The target is a bacterial HIT (histidine triad) domain-containing protein, and the sequence shown may be a single domain of it. The binding site lies near its N-terminus, where a helix leads through a loop into neighbouring strands. The binder is a nanobody (VHH).

Target sequence: MTDCVFCRIIATELPADVVAEDDEFLAFRDVQPRAKTHVLIVPKLHVDNLDGWLASGGSSDRMLTFVTTIAAQEGVSGRYRLITNVGEDAGQTVPHLHWHVLAGPRLPGF

Starting nanobody: QVQLVESGGRLVQTGGSLRLSCAASGDTSSISYTGWFRQAPGKEREFVAAINRSGTRKYYADSVAGRFTISRDNAKNTVALQMNSLKPEDTAIYYCAALRVARYYWEADYWGQGTQVTVSS

Folding the sequences together gives this model.
Amino acid sequence: MTDCVFCRIIATELPADVVAEDDEFLAFRDVQPRAKTHVLIVPKLHVDNLDGWLASGGSSDRMLTFVTTIAAQEGVSGRYRLITNVGEDAGQTVPHLHWHVLAGPRLPGF
Amino acid sequence: QVQLVESGGRLVQTGGSLRLSCAASGDTSSISYTGWFRQAPGKEREFVAAINRSGTRKYYADSVAGRFTISRDNAKNTVALQMNSLKPEDTAIYYCAALRVARYYWEADYWGQGTQVTVSS
Repeated sequence: MTDCVFCRIIATELPADVVAEDDEFLAFRDVQPRAKTHVLIVPKLHVDNLDGWLASGGSSDRMLTFVTTIAAQEGVSGRYRLITNVGEDAGQTVPHLHWHVLAGPRLPGF
Repeated sequence: QVQLVESGGRLVQTGGSLRLSCAASGDTSSISYTGWFRQAPGKEREFVAAINRSGTRKYYADSVAGRFTISRDNAKNTVALQMNSLKPEDTAIYYCAALRVARYYWEADYWGQGTQVTVSS
């Protein structure tokens, strides 16, 4: 019973193109990719953003290890951009912590 | 350039079980999900179940959850739907589909021809 789209994806209430998962994290492809590789990585625990993750006591080492594992699976080790937006002013539209793993030629500039 | 062939549809009694199979052939490298839809007479085609390529993600419609199980055999490139505790409302033509996710819903790129399942009361 939640209105979070990522929680619904985690619970298999909504479909997603899942790349990998473990007991804490889920990786799935963005439905509107901005690059050749565009994978979203989320904790299964609902926290609003990175600040919430740290407040929950979650392991950032495990989260970032999962990120690098996904980058390796996608063949982009050493050549990807990792982004998380914190808050609406920074462009966060889903209030569930998510990382964008972006890779490919000609990624957009800042 | 993908063919999907269903098999296993037949007449069964209420409370019975049935196993459907879907064999995929052709260029299957771009298929991320395979699944089942069904269409009862006079109704729109509705989602039943889906499974991803690795078999680690399975989805079920609420109406079949707990009674149906989707599985895949990568060696045979087949997907199966085990249907238990069948009810008359499960009567439908069951279609295998090659699926992708489009904005939180299923979009079928390829369909099989369908196999009839009839559950007698």

Numbering is sequential along each chain and follows no antibody scheme. The target site combines hydrophobic residues, including Val5, Ile9, Leu14, Pro15 and Val18, with exposed backbone and the acidic Asp17 and Glu21.

In the starting nanobody, Tyr33 of CDR1 and Tyr59 of CDR2 hydrogen-bond to the backbone of target Ala16. Arg57 of CDR2 reaches the target's helix and Glu21, while Val101, Tyr104 and Trp106 of CDR3 cover hydrophobic surface.

All structures and changes in binding described here are computed predictions, and none has been checked by measurement. Each round edits the best nanobody so far, called the reference, and is judged against it.

## Round 1: positions 32 and 103

With lysine in place of Ser32 and asparagine in place of Arg103, the variant is predicted to bind far less strongly than the reference. Ser32 originally grazes target Asp17, and Arg103 grazes target Val31 and Gln32. The variant cannot be placed reliably on the target, which these marginal contacts do not explain. Neither edit is kept.

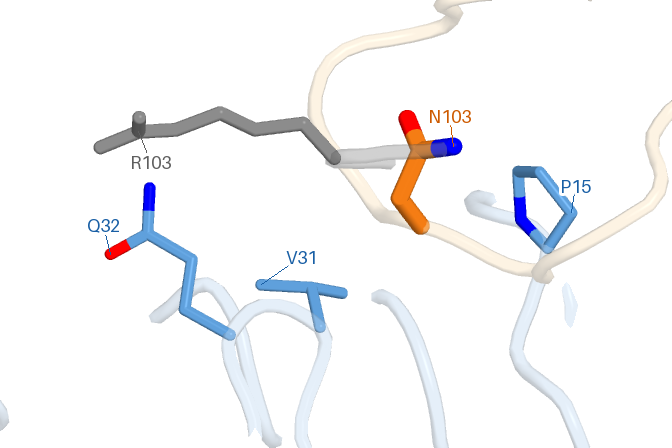
Asparagine in place of Arg103, with the old side chain gray, the new one orange and target Pro15, Val31 and Gln32 blue. Here and below, any dashes link polar atoms that lie close in one sampled model; the text goes by what most predictions agree on, which may be fewer bonds.

## Round 2: positions 32 and 54

For lysine in place of both Ser32 and Ser54, predicted affinity is improved. In CDR1, Lys32 turns a glancing contact with target Asp17 into a salt bridge, despite lying near the positive target Arg29. In CDR2, Lys54 just reaches target Val19, where serine had no lasting contact.

The backbone of binder Lys58 gains a hydrogen bond to target Thr12, while Arg57 stops packing on that residue and Tyr59 loses its bond to target Ala16. The salt bridge is a plausible source of the gain, but neither edit is tested alone. Both enter the reference.

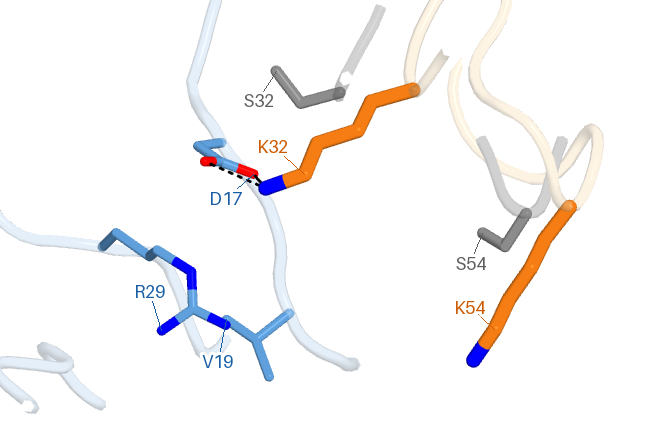
Lysine in place of Ser32 and of Ser54, with target Asp17, Val19 and Arg29.

## Round 3: positions 59 and 105

What arginine in place of Tyr59 and histidine in place of Tyr105 do is sharply reduce predicted binding. In the reference, Tyr59 lies against target Thr12 and Pro15, whereas Tyr105 in CDR3 only brushes that proline. No dependable complex emerges. Trading a ring on proline for a flexible, charged chain may be costly, though the edits cannot be separated. The reference stands.

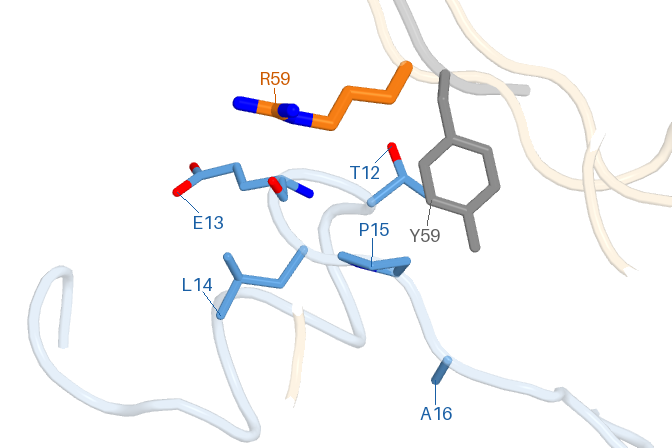
Arginine in place of Tyr59, with the target loop from Thr12 to Ala16.

## Round 4: positions 33 and 103

With aspartate in place of Tyr33 and threonine in place of Arg103, the variant is expected to bind about as strongly as the reference. The shorter Asp33 loses the hydrogen bond to target Ala16, and binder Arg57 loses its bond to target Ile10. Thr103 stays peripheral, skimming target Val31. These bonds appear dispensable here, unless one edit offsets the other. The pair is not adopted.

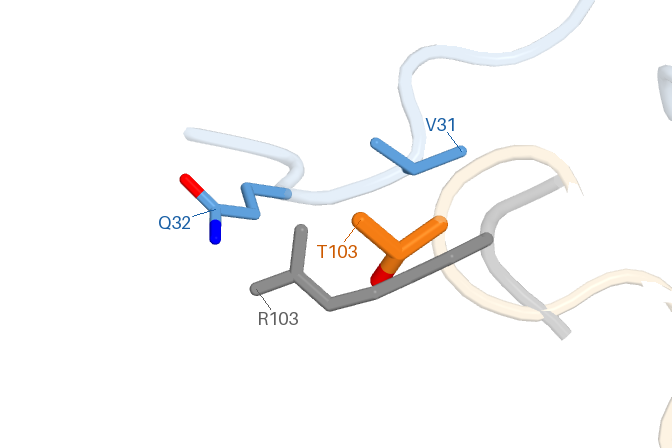
Threonine in place of Arg103, with target Val31 and Gln32.

## Round 5: position 57

For leucine in place of Arg57, predicted affinity is severely compromised. Arg57 hydrogen-bonds to the backbone of target Ile9 and Ile10, rests on target Val18 and forms a salt bridge with target Glu21. Leucine offers neither charge nor side-chain hydrogen bonds, which probably explains why the variant finds no convincing placement. Arginine stays.

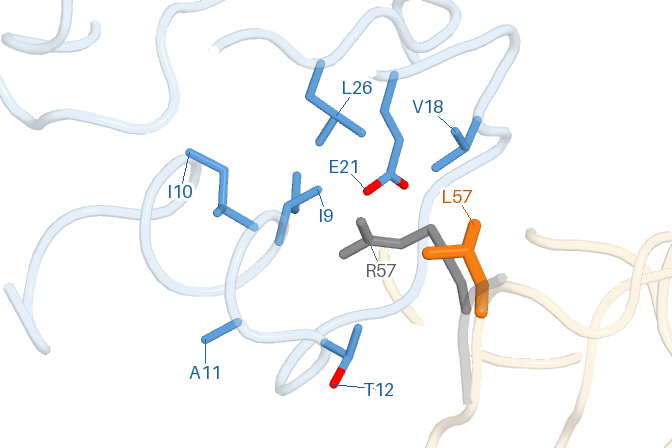
Leucine in place of Arg57, with target Ile9, Ile10, Val18 and Glu21.

## Round 6: positions 57 and 104

The effect of valine in place of Arg57 and phenylalanine in place of Tyr104 is to reduce predicted binding greatly. Tyr104 sits against target Val5, Ile9, Leu14 and Val31, and phenylalanine preserves its ring. Valine removes all of arginine's polar chemistry and is the likelier cause, although the modelled complex is too uncertain to show new contacts. Both edits are dropped.

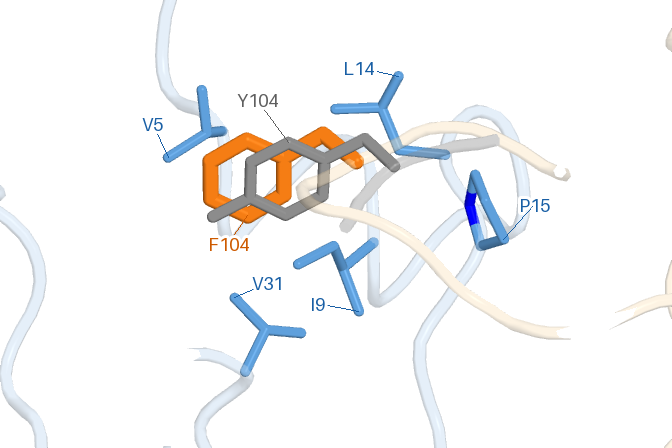
Phenylalanine in place of Tyr104, with target Val5, Ile9, Leu14 and Val31.

## Round 7: positions 57 and 106

With isoleucine in place of Arg57 and arginine in place of Trp106, the variant is predicted to bind far more weakly. It has no well-defined position on the target. Isoleucine cannot pair with target Glu21, and the second edit removes an indole ring from target Pro15. Either loss could contribute, and the reference is unchanged.

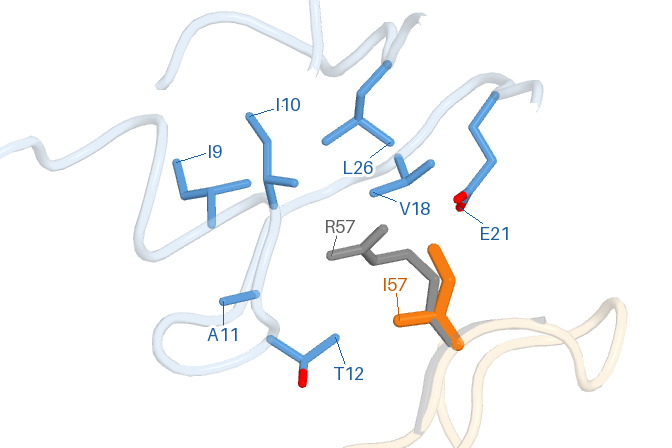
Isoleucine in place of Arg57, laid onto the earlier design's pose, with target Ile9, Ile10, Val18 and Glu21.

## Round 8: positions 102 and 103

For valine in place of Ala102 and asparagine in place of Arg103, computed affinity is improved. Neither residue at CDR3 position 102 steadily touches the target. Of arginine's faint contacts with target Pro15, Val31 and Gln32, Asn103 retains only Val31. The contacts do not explain the gain.

Both edits are carried forward. The reference now contains the pair that fares badly in round 1, so its effect appears to depend on the surrounding sequence.

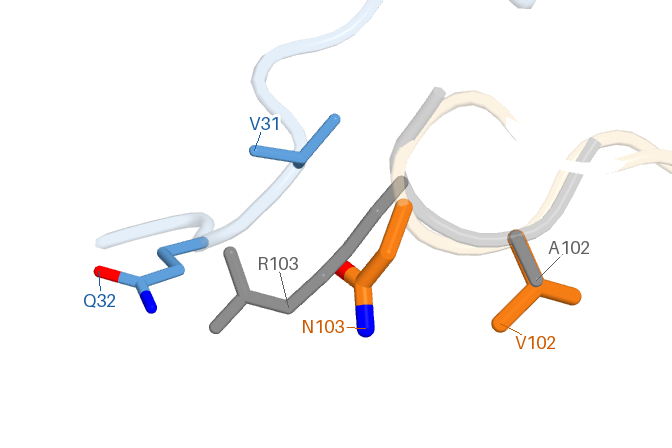
Valine in place of Ala102 and asparagine in place of Arg103, with target Val31 and Gln32.

## Round 9: positions 33 and 104

What leucine in place of Tyr33 and isoleucine in place of Tyr104 do is reduce predicted binding. Leu33 loses the bond to target Ala16, and Ile104 meets target Leu14 where tyrosine covered target Val5, Ile9 and Val31. Since round 4 tolerates the loss of Tyr33, poorer coverage of this hydrophobic patch is the more plausible cause, though it is not isolated. Neither edit is retained.

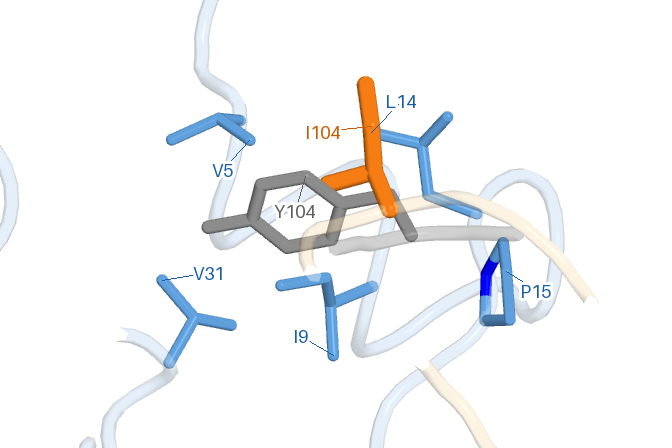
Isoleucine in place of Tyr104, with target Val5, Ile9, Leu14 and Val31.

## Round 10: position 99

With methionine in place of Leu99, the variant is expected to bind less strongly than the reference. Neither side chain makes lasting contact with the target, so the interface gives no explanation. Leucine may help shape CDR3, and it remains.

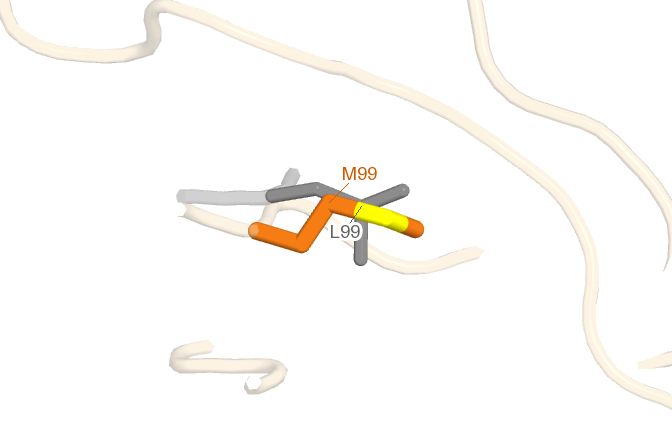
Methionine in place of Leu99, with no target residue near enough to be drawn.

## Round 11: position 57

For alanine in place of Arg57, predicted affinity is heavily compromised. A methyl group cannot reproduce arginine's backbone hydrogen bonds or salt bridge, and is probably too short to pack on target Val18 and Leu26. No reliable binding arrangement is found, and the edit is discarded.

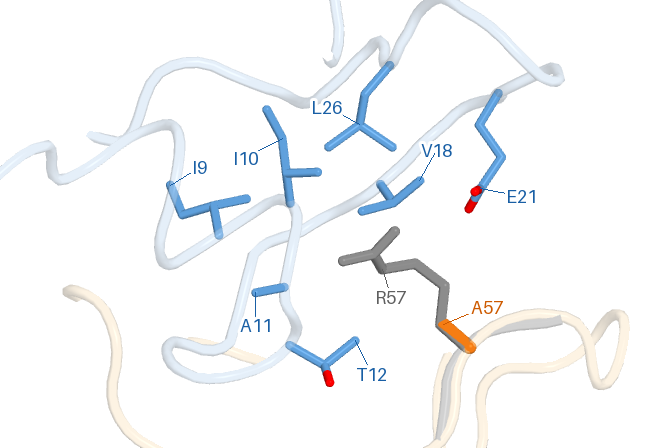
Alanine in place of Arg57, laid onto the earlier design's pose, with target Ile9, Val18, Glu21 and Leu26.

## Round 12: position 52

What leucine in place of Asn52 does is boost predicted binding greatly. Asparagine at this CDR2 position has no steady partner, whereas leucine packs against target Val18. Burying that hydrophobic side chain is a likely source of the gain.

Other contacts shift as well. Binder Lys32 gains a hydrogen bond to the backbone of target Val18, and binder Arg57 packs on target Thr12 again while approaching the like-charged target Lys44. Binder Tyr104 leaves target Ile9. This variant becomes the reference.

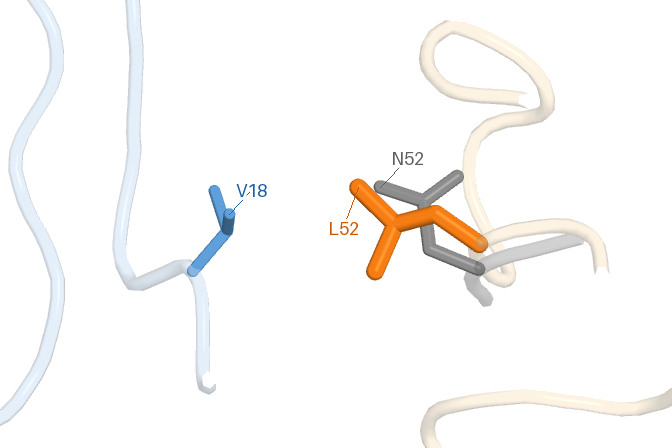
Leucine in place of Asn52, with target Val18.

## Round 13: position 101

With tyrosine in place of Val101, the variant is predicted to bind much less strongly. Both residues lie on target Pro15 and Ala16. However, hydrogen bonds from binder Tyr33 to target Val18 and from the binder Lys58 backbone to target Thr12 disappear, while binder Thr56 gains one to target Glu21. The bulkier ring may push the nanobody out of register. Valine is kept.

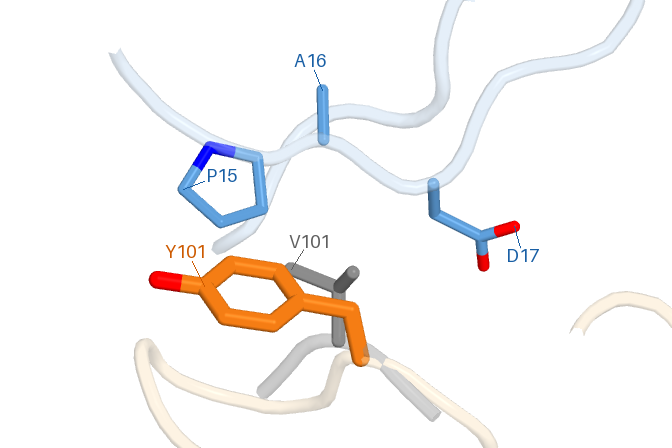
Tyrosine in place of Val101, with target Pro15, Ala16 and Asp17.

## Round 14: positions 32 and 101

For tyrosine in place of Lys32 and phenylalanine in place of Val101, modelled affinity is severely compromised. Tyrosine cannot maintain the salt bridge to target Asp17, and phenylalanine again brings a large ring to a position facing target Pro15 and Ala16. Both may matter, but there is no trustworthy structure to inspect. The reference stands.

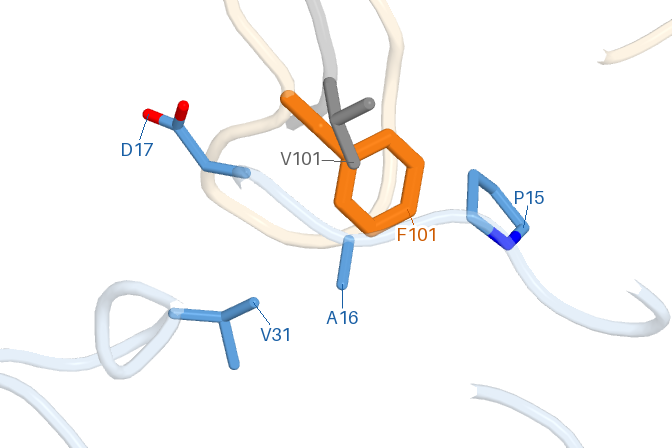
Phenylalanine in place of Val101, with target Pro15, Ala16, Asp17 and Val31.

## Round 15: positions 57 and 103

Asparagine in place of Arg57 and phenylalanine in place of Asn103 together reduce predicted binding sharply. The variant's placement is unresolved. In the reference, Asn103 merely grazes target Val31, whereas Arg57 links the target's helix backbone to its Glu21. Asparagine is polar, but its short reach and lack of charge probably make it a poor substitute. Neither edit is kept.

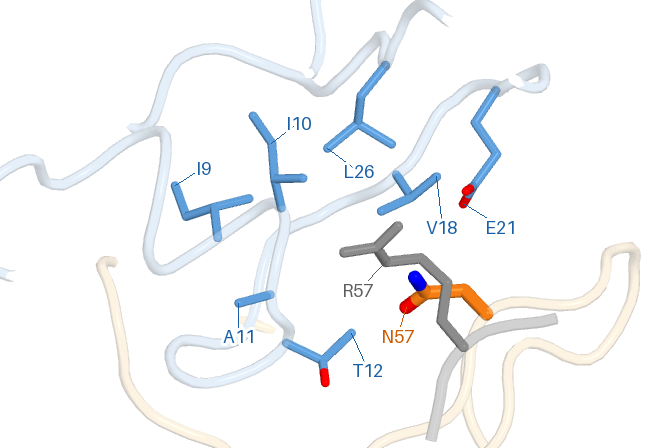
Asparagine in place of Arg57, with target Ile9, Ile10, Thr12 and Glu21.

## Round 16: positions 59 and 103

With glutamine in place of Tyr59 and valine in place of Asn103, the variant is expected to bind far less strongly. Gln59 still lies against target Thr12 and Pro15, and Val103 only brushes target Pro15 and Val31, but binder Tyr104 loses its packing on that valine. These modest shifts do not fully explain the drop, although glutamine may cover proline less well than a ring does. Both edits are set aside.

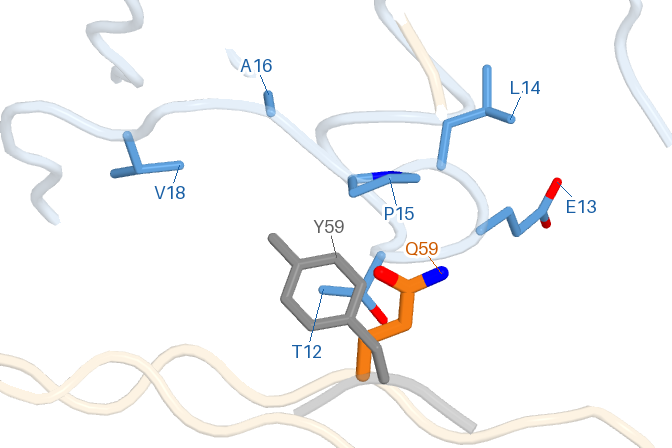
Glutamine in place of Tyr59, with target Thr12, Pro15 and their neighbours.

## Round 17: position 105

For arginine in place of Tyr105, predicted affinity is essentially unaltered. Tyrosine has no stable contact here and arginine just reaches target Pro15, while binder Tyr104 regains target Ile9. The position seems peripheral enough to accept a charge, but the edit is not carried forward.

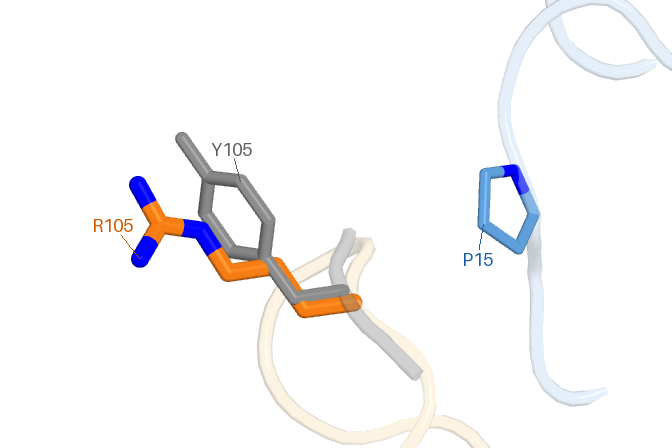
Arginine in place of Tyr105, with target Pro15.

## Round 18: positions 59 and 104

What phenylalanine in place of Tyr59 and proline in place of Tyr104 do is greatly reduce predicted binding. No credible complex results. Phenylalanine keeps the ring that faces target Thr12 and Pro15, whereas proline removes the one covering target Val5, Leu14 and Val31 and may distort CDR3. Proline is the stronger suspect, though untested alone. The reference is retained.

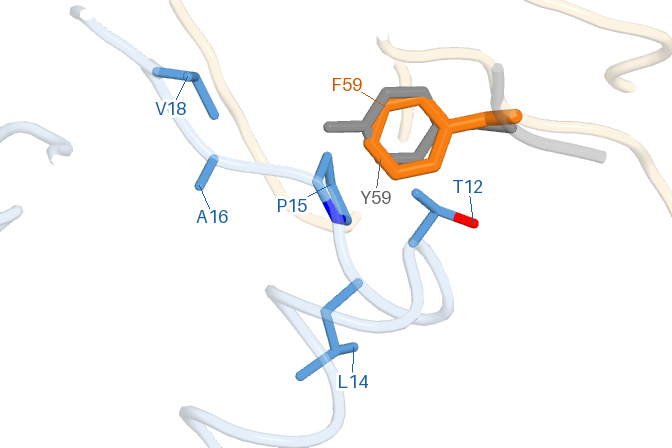
Phenylalanine in place of Tyr59, with target Thr12, Leu14, Pro15, Ala16 and Val18.

## The resulting design

The best design is that of round 12, which is predicted to bind far better than the start and has a confidently modelled interface. It carries lysine in place of Ser32 and Ser54, leucine in place of Asn52, valine in place of Ala102 and asparagine in place of Arg103.

Final nanobody: QVQLVESGGRLVQTGGSLRLSCAASGDTSSIKYTGWFRQAPGKEREFVAAILRKGTRKYYADSVAGRFTISRDNAKNTVALQMNSLKPEDTAIYYCAALRVVNYYWEADYWGQGTQVTVSS

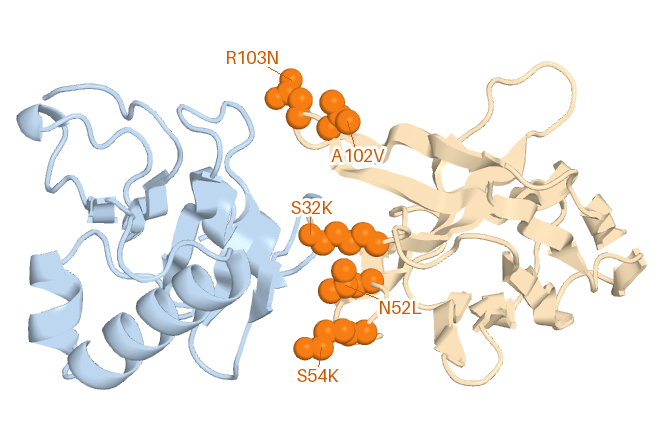
The final complex, with the target pale blue, the nanobody pale orange and side chains that differ from the start as orange spheres.

The predictions most consistently favor arginine at binder position 57, where a long, positive side chain can bond to the backbone of target Ile9 and Ile10 and pair with target Glu21. They also favor hydrophobic leucine at 52 against target Val18, the only gain traced to a single edit. Lysine at 32 suits target Asp17, although its benefit is seen only alongside Lys54, just as Val102 and Asn103 are supported only as a pair.

Around target Pro15, the favored binder has compact valine at 101 and aromatic rings at 59 and 106, with another ring at 104 over target Val5, Leu14 and Val31. The evidence for these rings comes from paired edits and is less direct. Binder positions 33, 103 and 105 appear more permissive. The predictions argue against replacing Arg57, putting a large ring at 101, removing the aromatic packing, or assuming that a residue without target contacts, such as Leu99, is free to change.